The target is a ketosteroid isomerase homolog from Parafilimonas: MLMAATVNAAFSQNDDKANVLAVERNVADAFSKHSIPTLLAIFTDDATIITPSGQLITKQQLQHRAQPINGLTLSDMQVKIKGNIAIVTGMQTETGKDASGGPYSLKSYFTDVLERKNGAWLITASQATPVQ

The starting antibody Fv, with heavy (HC) and light (LC) chains each numbered sequentially: VH: DVQLQESGPSLVKPSQTLSLTCSVTGDSSTDYEWSWIRKFPGNRLEYMGYVLLGGITNYNPSLKSRISITRDTSKNQYYLDLNSVTTEDTATYYCANGYLEYWGQGTLVTVSA VL: DIVLTQSPATLSVTPGNSVSLSCRASQSISRYLHWYQQKSHESPRLLIKYASELESGIPSRFRGRGRGTRFRLSINSVETEDFGMYFCQQNLNLPLTFGGGTKLEIK

Computed backbone of the complex, before any changes:
């Protein structure tokens, strides 16, 4: 039974950068579209996430978010490939509603760490730090 | 405007592989996830799975290892292969973007000897 | 799998009257429920996303509400173009699942 993601196993370094950037864009898209099942598929099972508010959460905790974001855009991404590990830095802009229902917009620098598993790049650590 | 068009055979014999193509036209630059859904006789809808930018897939466990969803970014096409079909796979097959916001017109595939 | 149960199976209404359609989930899905309309020989059309957000281009006579396990789709002053099938769909857990549908037909 084939249950896992299928990825081309013969990637070059240029293909690796493109694939890693695709993962980042898929994350932003899934957040913006509130696609929780897709978000869970993009993170490793043991992934750790530090939100812009300083919360340390697991990917399973994403399933239970009460206040979804309305949009997430990424810019200024730089990718470093270190074998089966990739490091992405960039800027993200998150929009949504806070607990009282008021709108917010938050810009943060982020660092994501990805690992190659079964020919696919998955996020295993993510941290965003708000910009003053 | 984004438009999706399914193409492929309308009749497939049992035990064969059902192969369908979804062609995407228009500005799809903000759509990174592409899905297949099918509607059985009697109006039951079943989500089959998706493919993401970069080739990441996720499949409905009910289809086990019979399903493969792939993409060709240069052609803006994505493909469904469902192997070892039976008459229970007779359905109208739709492609859609990942939010299921835009659907193709659907194509009826009948599995019959 | 998360099971979505829609009721009633068929709803007959005279144009101009209002209706409400029910969708119940077998477990909490928070607000991750969408509503679709499908007319004969057409593909499904997204109406409501995230329980209550009206999709762009959908008339304001459509309204969604609910959270957790109980959701409703309301249509105020039904128009002749509104007749057809209505499906709810959960977007919390894979596999994504759909309700069995409610047929809205002219009385």
């Amino acid at each position: 039974m084939l249950m896992a993601a299928t990825v081309n196993a013969a990637f070059s370094q240029n293909d690796d950068k493109a694939n890693v950037l695709a993962v980042e864009r898929n994350v932003a898209d899934a957040f913006s579209k509130h696609s929780i099942p897709t978000l869970l598929a993009i993170f490793t099972d043991d992934a750790t996430i530090i939100t812009p508010s300083g919360q340390l959460i697991t990917k399973q905790q994403l399933q239970h978010r009460a206040q979804p974001i309305n949009g997430l855009t990424l810019s200024d991404m730089q990718v470093k490939i270190k074998g089966n590990i990739a490091i992405v830095t960039g800027m993200q802009t998150e929009t949504g509603k806070d607990a009282s229902g008021g709108p917010y917009s938050l810009k943060s620098y982020f660092t994501d760490v990805l690992e190659r598993k079964n020919g696919a790049w998955l996020i295993t650590a993510s941290q965003a730090t708000p910009v003053q | 405007d984004v438009q999706l068009q399914e193409s492929g055979p309308s009749l497939v014999k049992p035990s064969q592989t059902l192969s369908l193509t979804c062609s995407v036209t228009g500005d799809s630059s903000t759509d990174y996830e592409w899905s297949w859904i099918r509607k059985f006789p009697g109006n039951r809808l079943e989500y089959m799975g998706y493919v993401l930018l970069g080739g990441i897939t996720n499949y409905n466990p009910s289809l086990k290892s019979r399903i493969s969803i792939t993409r060709d970014t240069s052609k803006n096409q994505y493909y469904l292969d469902l192997n070892s079909v039976t008459t229970e796979d007779t359905a109208t097959y739709y492609c859609a973007n990942g939010y299921l916001e835009y659907w193709g017109q659907g194509t009826l595939v009948t599995v019959s000897a | 799998d998360i099971v979505l149960t829609q009721s009633p199976a068929t709803l007959s209404v005279t144009p101009g009257n209002s209706v409400s359609l029910s969708c119940r989930a077998s477990q909490s899905i928070s607000r991750y429920l969408h509503w679709y309309q499908q007319k004969s020989h057409e593909s499904p059309r997204l109406l409501i996303k995230y329980a209550s957000e009206l999709e762009s281009g959908i008339p304001s006579r459509f309204r969604g509400r609910g959270r957790g396990t109980r959701f409703r789709l309301s249509i105020n002053s039904v128009e002749t173009e509104d007749f057809g099938m209505y499906f709810c769909q959960q977007n919390l857990n894979l596999p994504l699942t759909f309700g069995g549908g409610t047929k809205l037909e002219i009385k």

All structures and binding outcomes here are computer predictions, not measurements.

The first mutant combines HC Leu52 to Val, HC Gly54 to Ala and LC Leu92 to Met. Leu52 rests against the target's Asn26, Thr38 and Ile42, Gly54 grazes its Asn19 and Ala22, and Leu92 meets its Gln63. The binding outlook is likely negative. The model finds no reliable pose, so the cause is uncertain, but the shorter valine may not reach all three of leucine's partners.

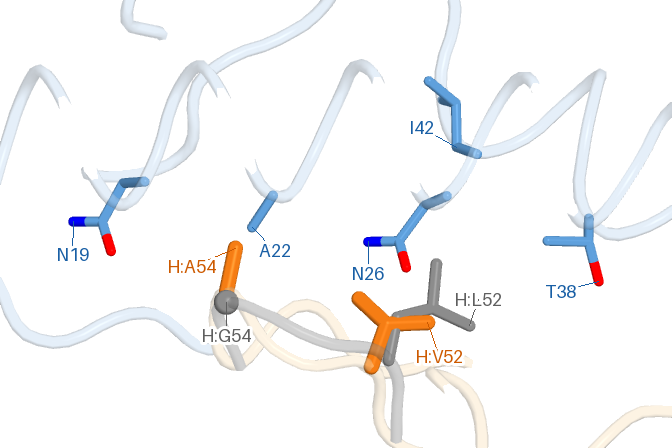
HC Leu52 to Val and Gly54 to Ala, overlaid on the earlier pose, with old side chains gray, new ones orange, and target residues including Asn26, Thr38 and Ile42 blue. Throughout, dashed lines are the polar contacts of just the one model drawn; the text goes by what most predictions agree on, which may be fewer bonds.

Next come HC Leu53 to Gln and HC Gly54 to Phe. Leu53 lies against target Ala22 and makes a backbone hydrogen bond with target Asn26, right beside the glycine. Introducing the pair is predicted to lower binding sharply. No dependable complex emerges; lost hydrophobic contact or crowding in this CDR-H2 loop could be responsible.

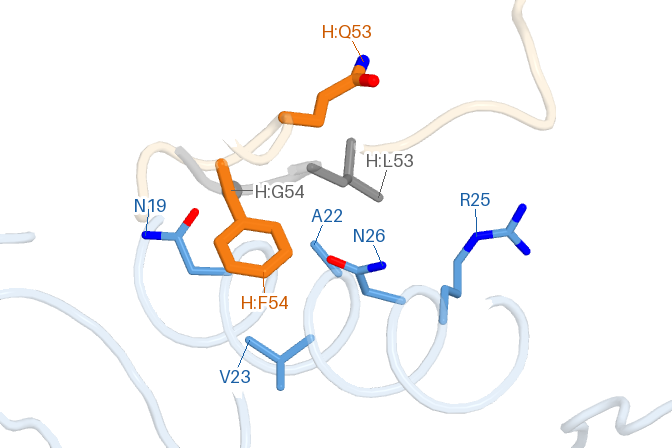
HC Leu53 to Gln and Gly54 to Phe, near target Asn19, Ala22 and Asn26.

HC Tyr32 to Glu is paired with HC Leu53 to Ala. The tyrosine lies across target Arg25, Asn26 and Asp29, and the leucine covers target Ala22. These mutations make predicted binding weaker. The pose is unresolved, though glutamate might be repelled by Asp29 and alanine offers little packing surface.

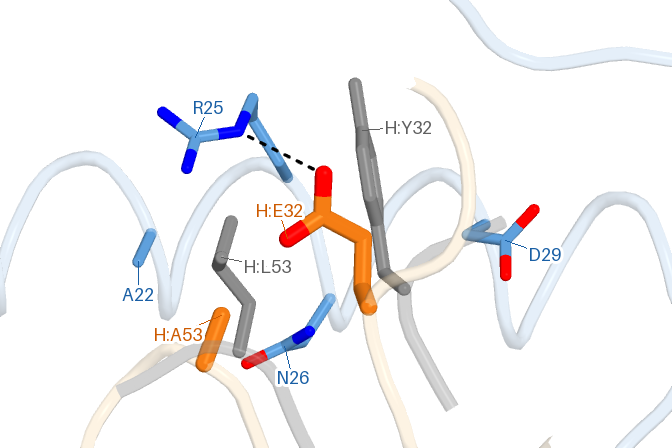
HC Tyr32 to Glu and Leu53 to Ala, with target Ala22, Arg25 and Asp29.

Another mutant takes HC Tyr32 to Ser, LC Asn91 to Gln and LC Asn93 to Ile. Besides the tyrosine's packing, this involves Asn91, which skims target His34 through Pro37, and Asn93, which hydrogen bonds to target Gln63. Incorporating them is expected to leave affinity about the same, so the start remains the working design. Ser32 hydrogen bonds to target Asn26 and Asp29, Gln91 stays marginal, and Ile93 loses the Gln63 bond. The gains and losses may cancel.

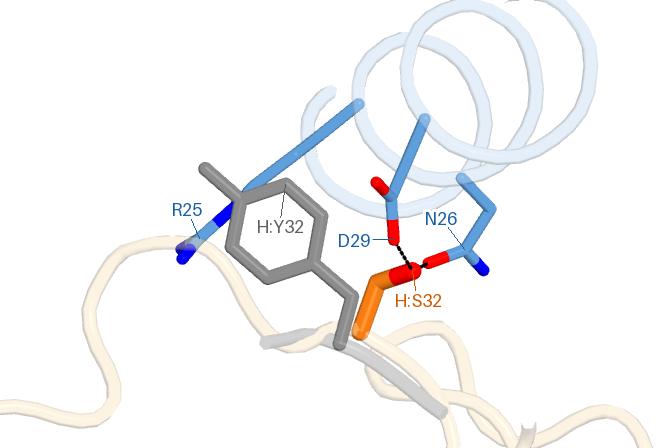
HC Tyr32 to Ser, beside target Arg25, Asn26 and Asp29.

HC Leu53 to Phe and LC Leu96 to Arg replace leucines that touch target Ala22 and Pro37, respectively. In the model, the change seems to hurt. There is no trustworthy pose to inspect, but a charged arginine is plausibly a poor partner for proline's nonpolar ring.

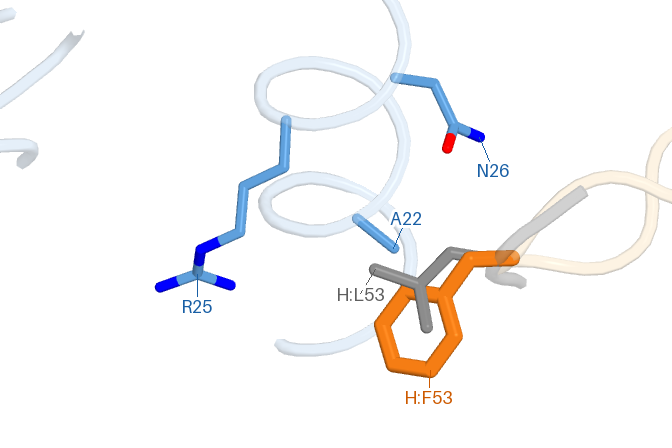
HC Leu53 to Phe, with target Ala22, Arg25 and Asn26.

Now take HC Tyr32 to Phe, HC Gly54 to Tyr and LC Leu96 to Phe. The HC positions face the target helix spanning Asn19 to Asp29, while Leu96 sits on target Pro37. The predicted outlook for binding is negative. The Fv cannot be placed with confidence, as with both earlier Gly54 replacements, so perhaps the loop needs glycine's small size or backbone freedom.

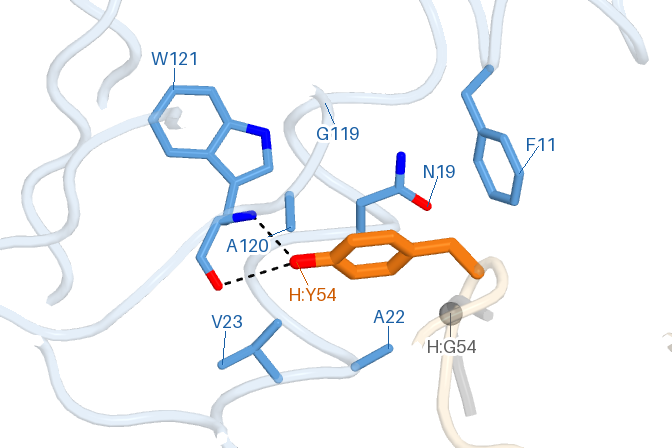
HC Gly54 to Tyr, among target residues including Asn19, Val23 and Trp121.

HC Gly98 to Asp and HC Tyr99 to His, both in CDR-H3, arrive with LC Tyr50 to Leu. Gly98 has no lasting contact, Tyr99 leans on target Lys33, and LC Tyr50 touches target His34 and hydrogen bonds to the backbone of both target residues. Introducing the three is predicted to raise binding, and this becomes the working design. Asp98 forms a salt bridge with Lys33, while His99 hydrogen bonds to target Asp29 and contacts target Lys33, Ser35 and Thr38. Leu50 keeps only the His34 packing, so the CDR-H3 gains probably outweigh the lost backbone bonds.

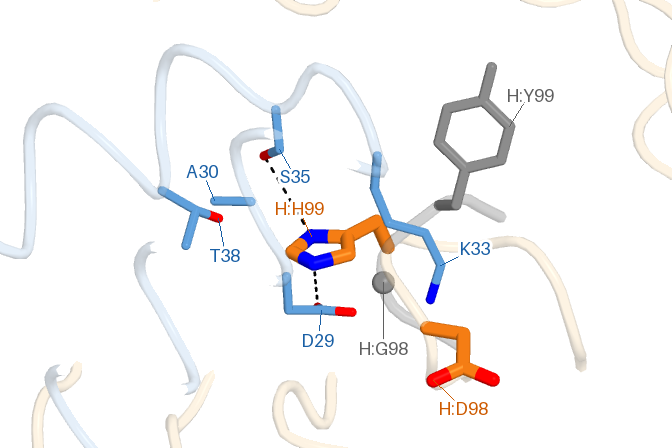
HC Gly98 to Asp and Tyr99 to His, with target Asp29, Lys33, Ser35 and Thr38.

On that background come HC Tyr32 to Trp, HC Leu53 to Val and HC Asn58 to His. Tyr32 now touches target Arg25 and Asp29, Leu53 still meets target Ala22 and Asn26, and Asn58 brushes target Ala41. Incorporating these is expected to reduce affinity. Trp32 and Val53 keep the same partners, but His58 makes no stable contact and HC His99 stops packing against target Thr38, which may reflect a small shift in fit.

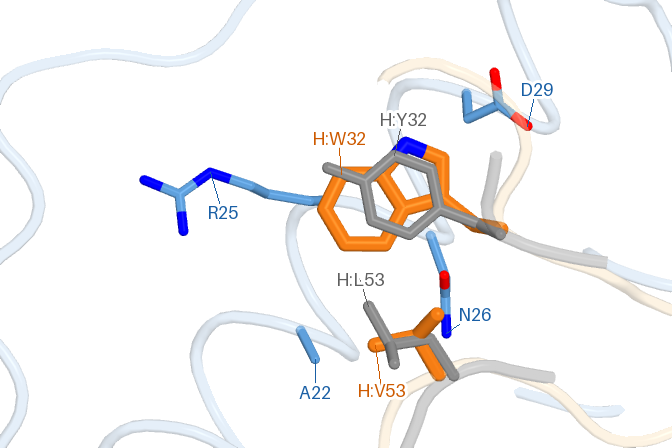
HC Tyr32 to Trp and Leu53 to Val, facing target Ala22, Arg25 and Asp29.

HC Leu53 to Asp and HC Ile56 to Phe alter the contact with target Ala22 and the isoleucine's contacts with target Ile42 and Leu122. Together they make computed binding much weaker. No credible pose results. A charge beside Ala22 and a larger ring in the isoleucine's space could each disrupt nonpolar packing.

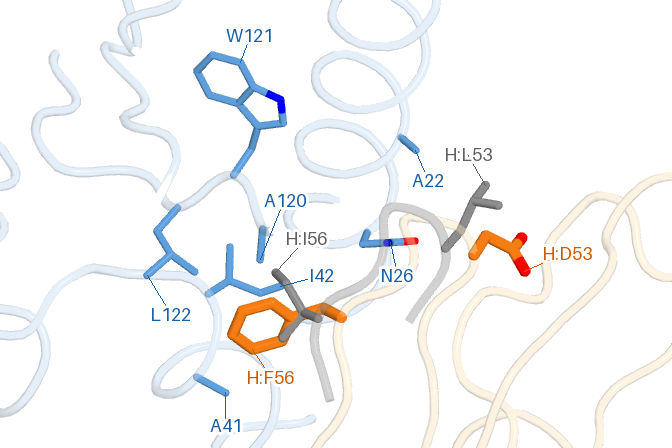
HC Leu53 to Asp and Ile56 to Phe, with target Ala22, Ile42 and Leu122.

The next mutant carries HC Asn58 to Phe, HC Glu101 to Arg and LC Tyr32 to Trp. Asn58 and Glu101 only graze target Ala41 and Lys33, respectively, while LC Tyr32 rests on target Ile36. This change seems to help greatly in the model, and all three mutations join the working design. Trp32 covers both His34 and Ile36 of the target, whereas Phe58 and Arg101 make no steady contact. Elsewhere, target Lys33 gains a backbone hydrogen bond with HC Ser29 and packing from HC Asp98, though HC Glu33 loses its bond to target Thr38. The broader indole is a likely contributor, but the HC mutations could act indirectly.

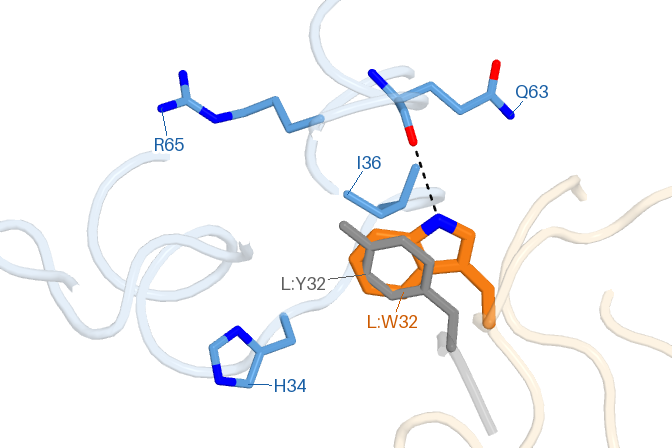
LC Tyr32 to Trp, near target His34, Ile36 and Gln63.

HC Leu52 to Pro and HC Asp98 to Gly replace the leucine on target Asn26, Thr38 and Ile42 and the aspartate paired with target Lys33. The computed binding outlook is strongly negative. The model settles on no clear pose, but glycine cannot form the salt bridge, and proline may distort CDR-H2.

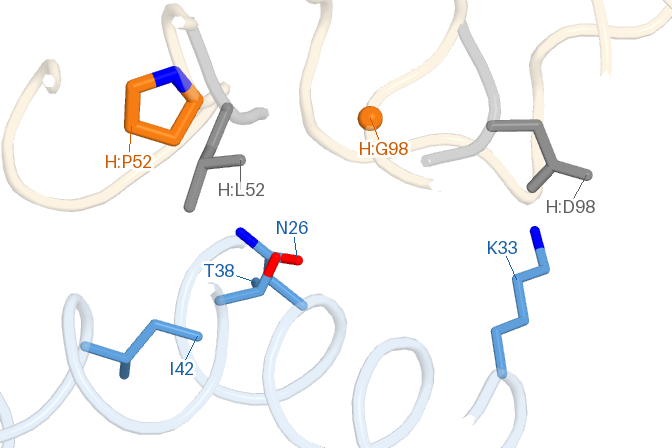
HC Leu52 to Pro and Asp98 to Gly, with target Asn26, Lys33, Thr38 and Ile42.

HC Tyr32 to Thr, HC Tyr50 to His and HC Leu52 to Asn come together. Tyr32 touches target Arg25 and Asp29, Tyr50 skims target Pro37, Thr38 and Ala41, and Leu52 sits as before. Introducing them is predicted to lower binding substantially. The pose is again uncertain; a polar asparagine may suit target Ile42 poorly.

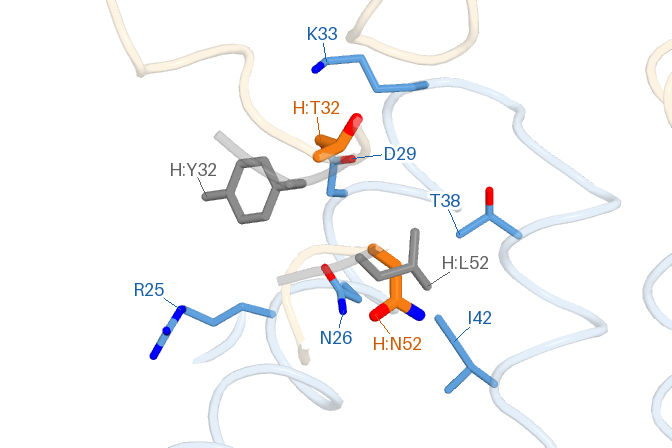
HC Leu52 to Asn and Tyr32 to Thr, overlaid on the earlier pose, with target Asn26, Asp29 and Ile42.

HC Tyr50 to His appears again, with HC Tyr32 to Ile and HC Leu53 to Glu. The tyrosines start from the same contacts, and Leu53 from target Ala22 and Asn26. This set makes modelled binding weaker. Glu53 gains a salt bridge with target Arg25 and Ile32 adds contact with Asn26, while His50 only brushes target Thr38. However, HC Leu52 leaves target Ile42 and HC Ser29 loses its bond to target Lys33, which may cost more than the new charge pair returns.

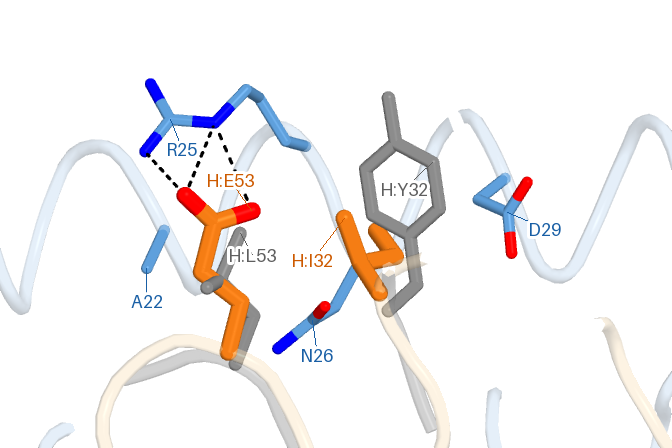
HC Tyr32 to Ile and Leu53 to Glu, beside target Ala22, Arg25 and Asn26.

HC Tyr50 to Phe accompanies HC His99 to Tyr, a return to the starting residue at 99. Tyr50 has only glancing contacts, while His99 hydrogen bonds to target Asp29, Ser35 and Thr38 and touches target Lys33. Incorporating both is expected to boost affinity greatly, and they are kept. Phe50 settles against Thr38 and Ala41 of the target, perhaps fitting closer without the hydroxyl. Tyr99 hydrogen bonds to target Asn26 and Asp29 and lies along target Asp29, Ala30, Lys33, Ser35 and Thr38. It originally packed only against Lys33, suggesting that its value depends on its surroundings.

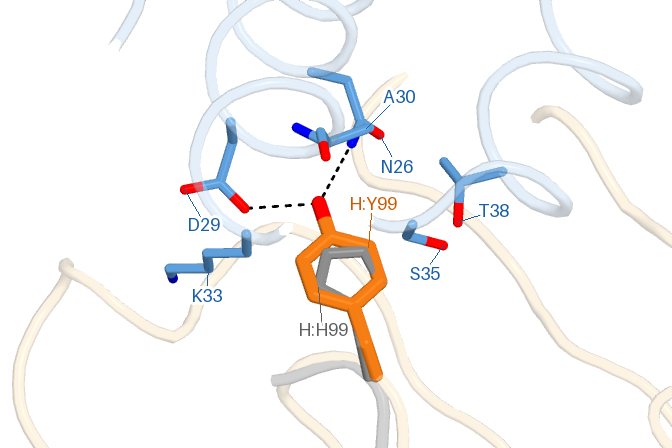
HC His99 to Tyr, with target Asn26, Asp29, Ala30 and Lys33.

The best design overall carries HC Tyr50 to Phe, Asn58 to Phe, Gly98 to Asp and Glu101 to Arg, plus LC Tyr32 to Trp and Tyr50 to Leu. It has a confidently modelled interface and is predicted to bind far better than the start: VH: DVQLQESGPSLVKPSQTLSLTCSVTGDSSTDYEWSWIRKFPGNRLEYMGFVLLGGITFYNPSLKSRISITRDTSKNQYYLDLNSVTTEDTATYYCANDYLRYWGQGTLVTVSA VL: DIVLTQSPATLSVTPGNSVSLSCRASQSISRWLHWYQQKSHESPRLLIKLASELESGIPSRFRGRGRGTRFRLSINSVETEDFGMYFCQQNLNLPLTFGGGTKLEIK

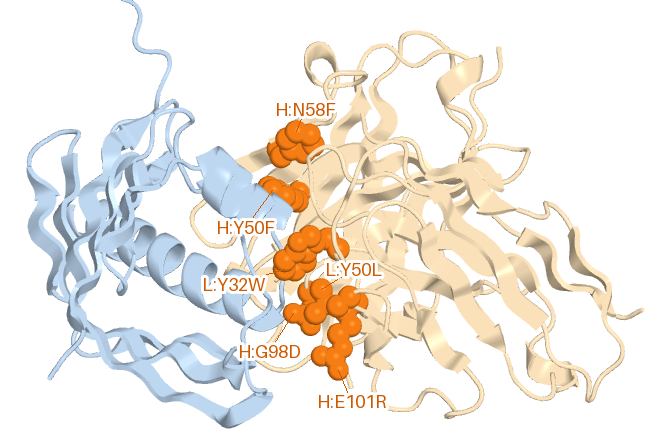
The final complex, with the target pale blue, the binder pale orange and side chains that differ from the start as orange spheres.

For this target, the predictions favor an acid at HC 98 to pair with target Lys33, and a tyrosine at HC 99 that both packs and hydrogen bonds. Around these, they favor nonpolar side chains at HC 50, 52, 53 and 56 (Phe, Leu, Leu and Ile) over target Ala22, Thr38, Ala41, Ile42 and Leu122. On the LC, the preferred design has a broad aromatic at 32 against target His34 and Ile36, and leucines at 94 and 96 against target Pro37. HC 32 appears to accept either tyrosine's packing or serine's hydrogen bonds.

The predictions argue against replacing HC Leu52, Leu53 or Gly54, or LC Leu96, and against trading nonpolar packing for a new charge pair. Every mutant altering those residues fares worse, although each carries several mutations, so no single substitution can take the blame.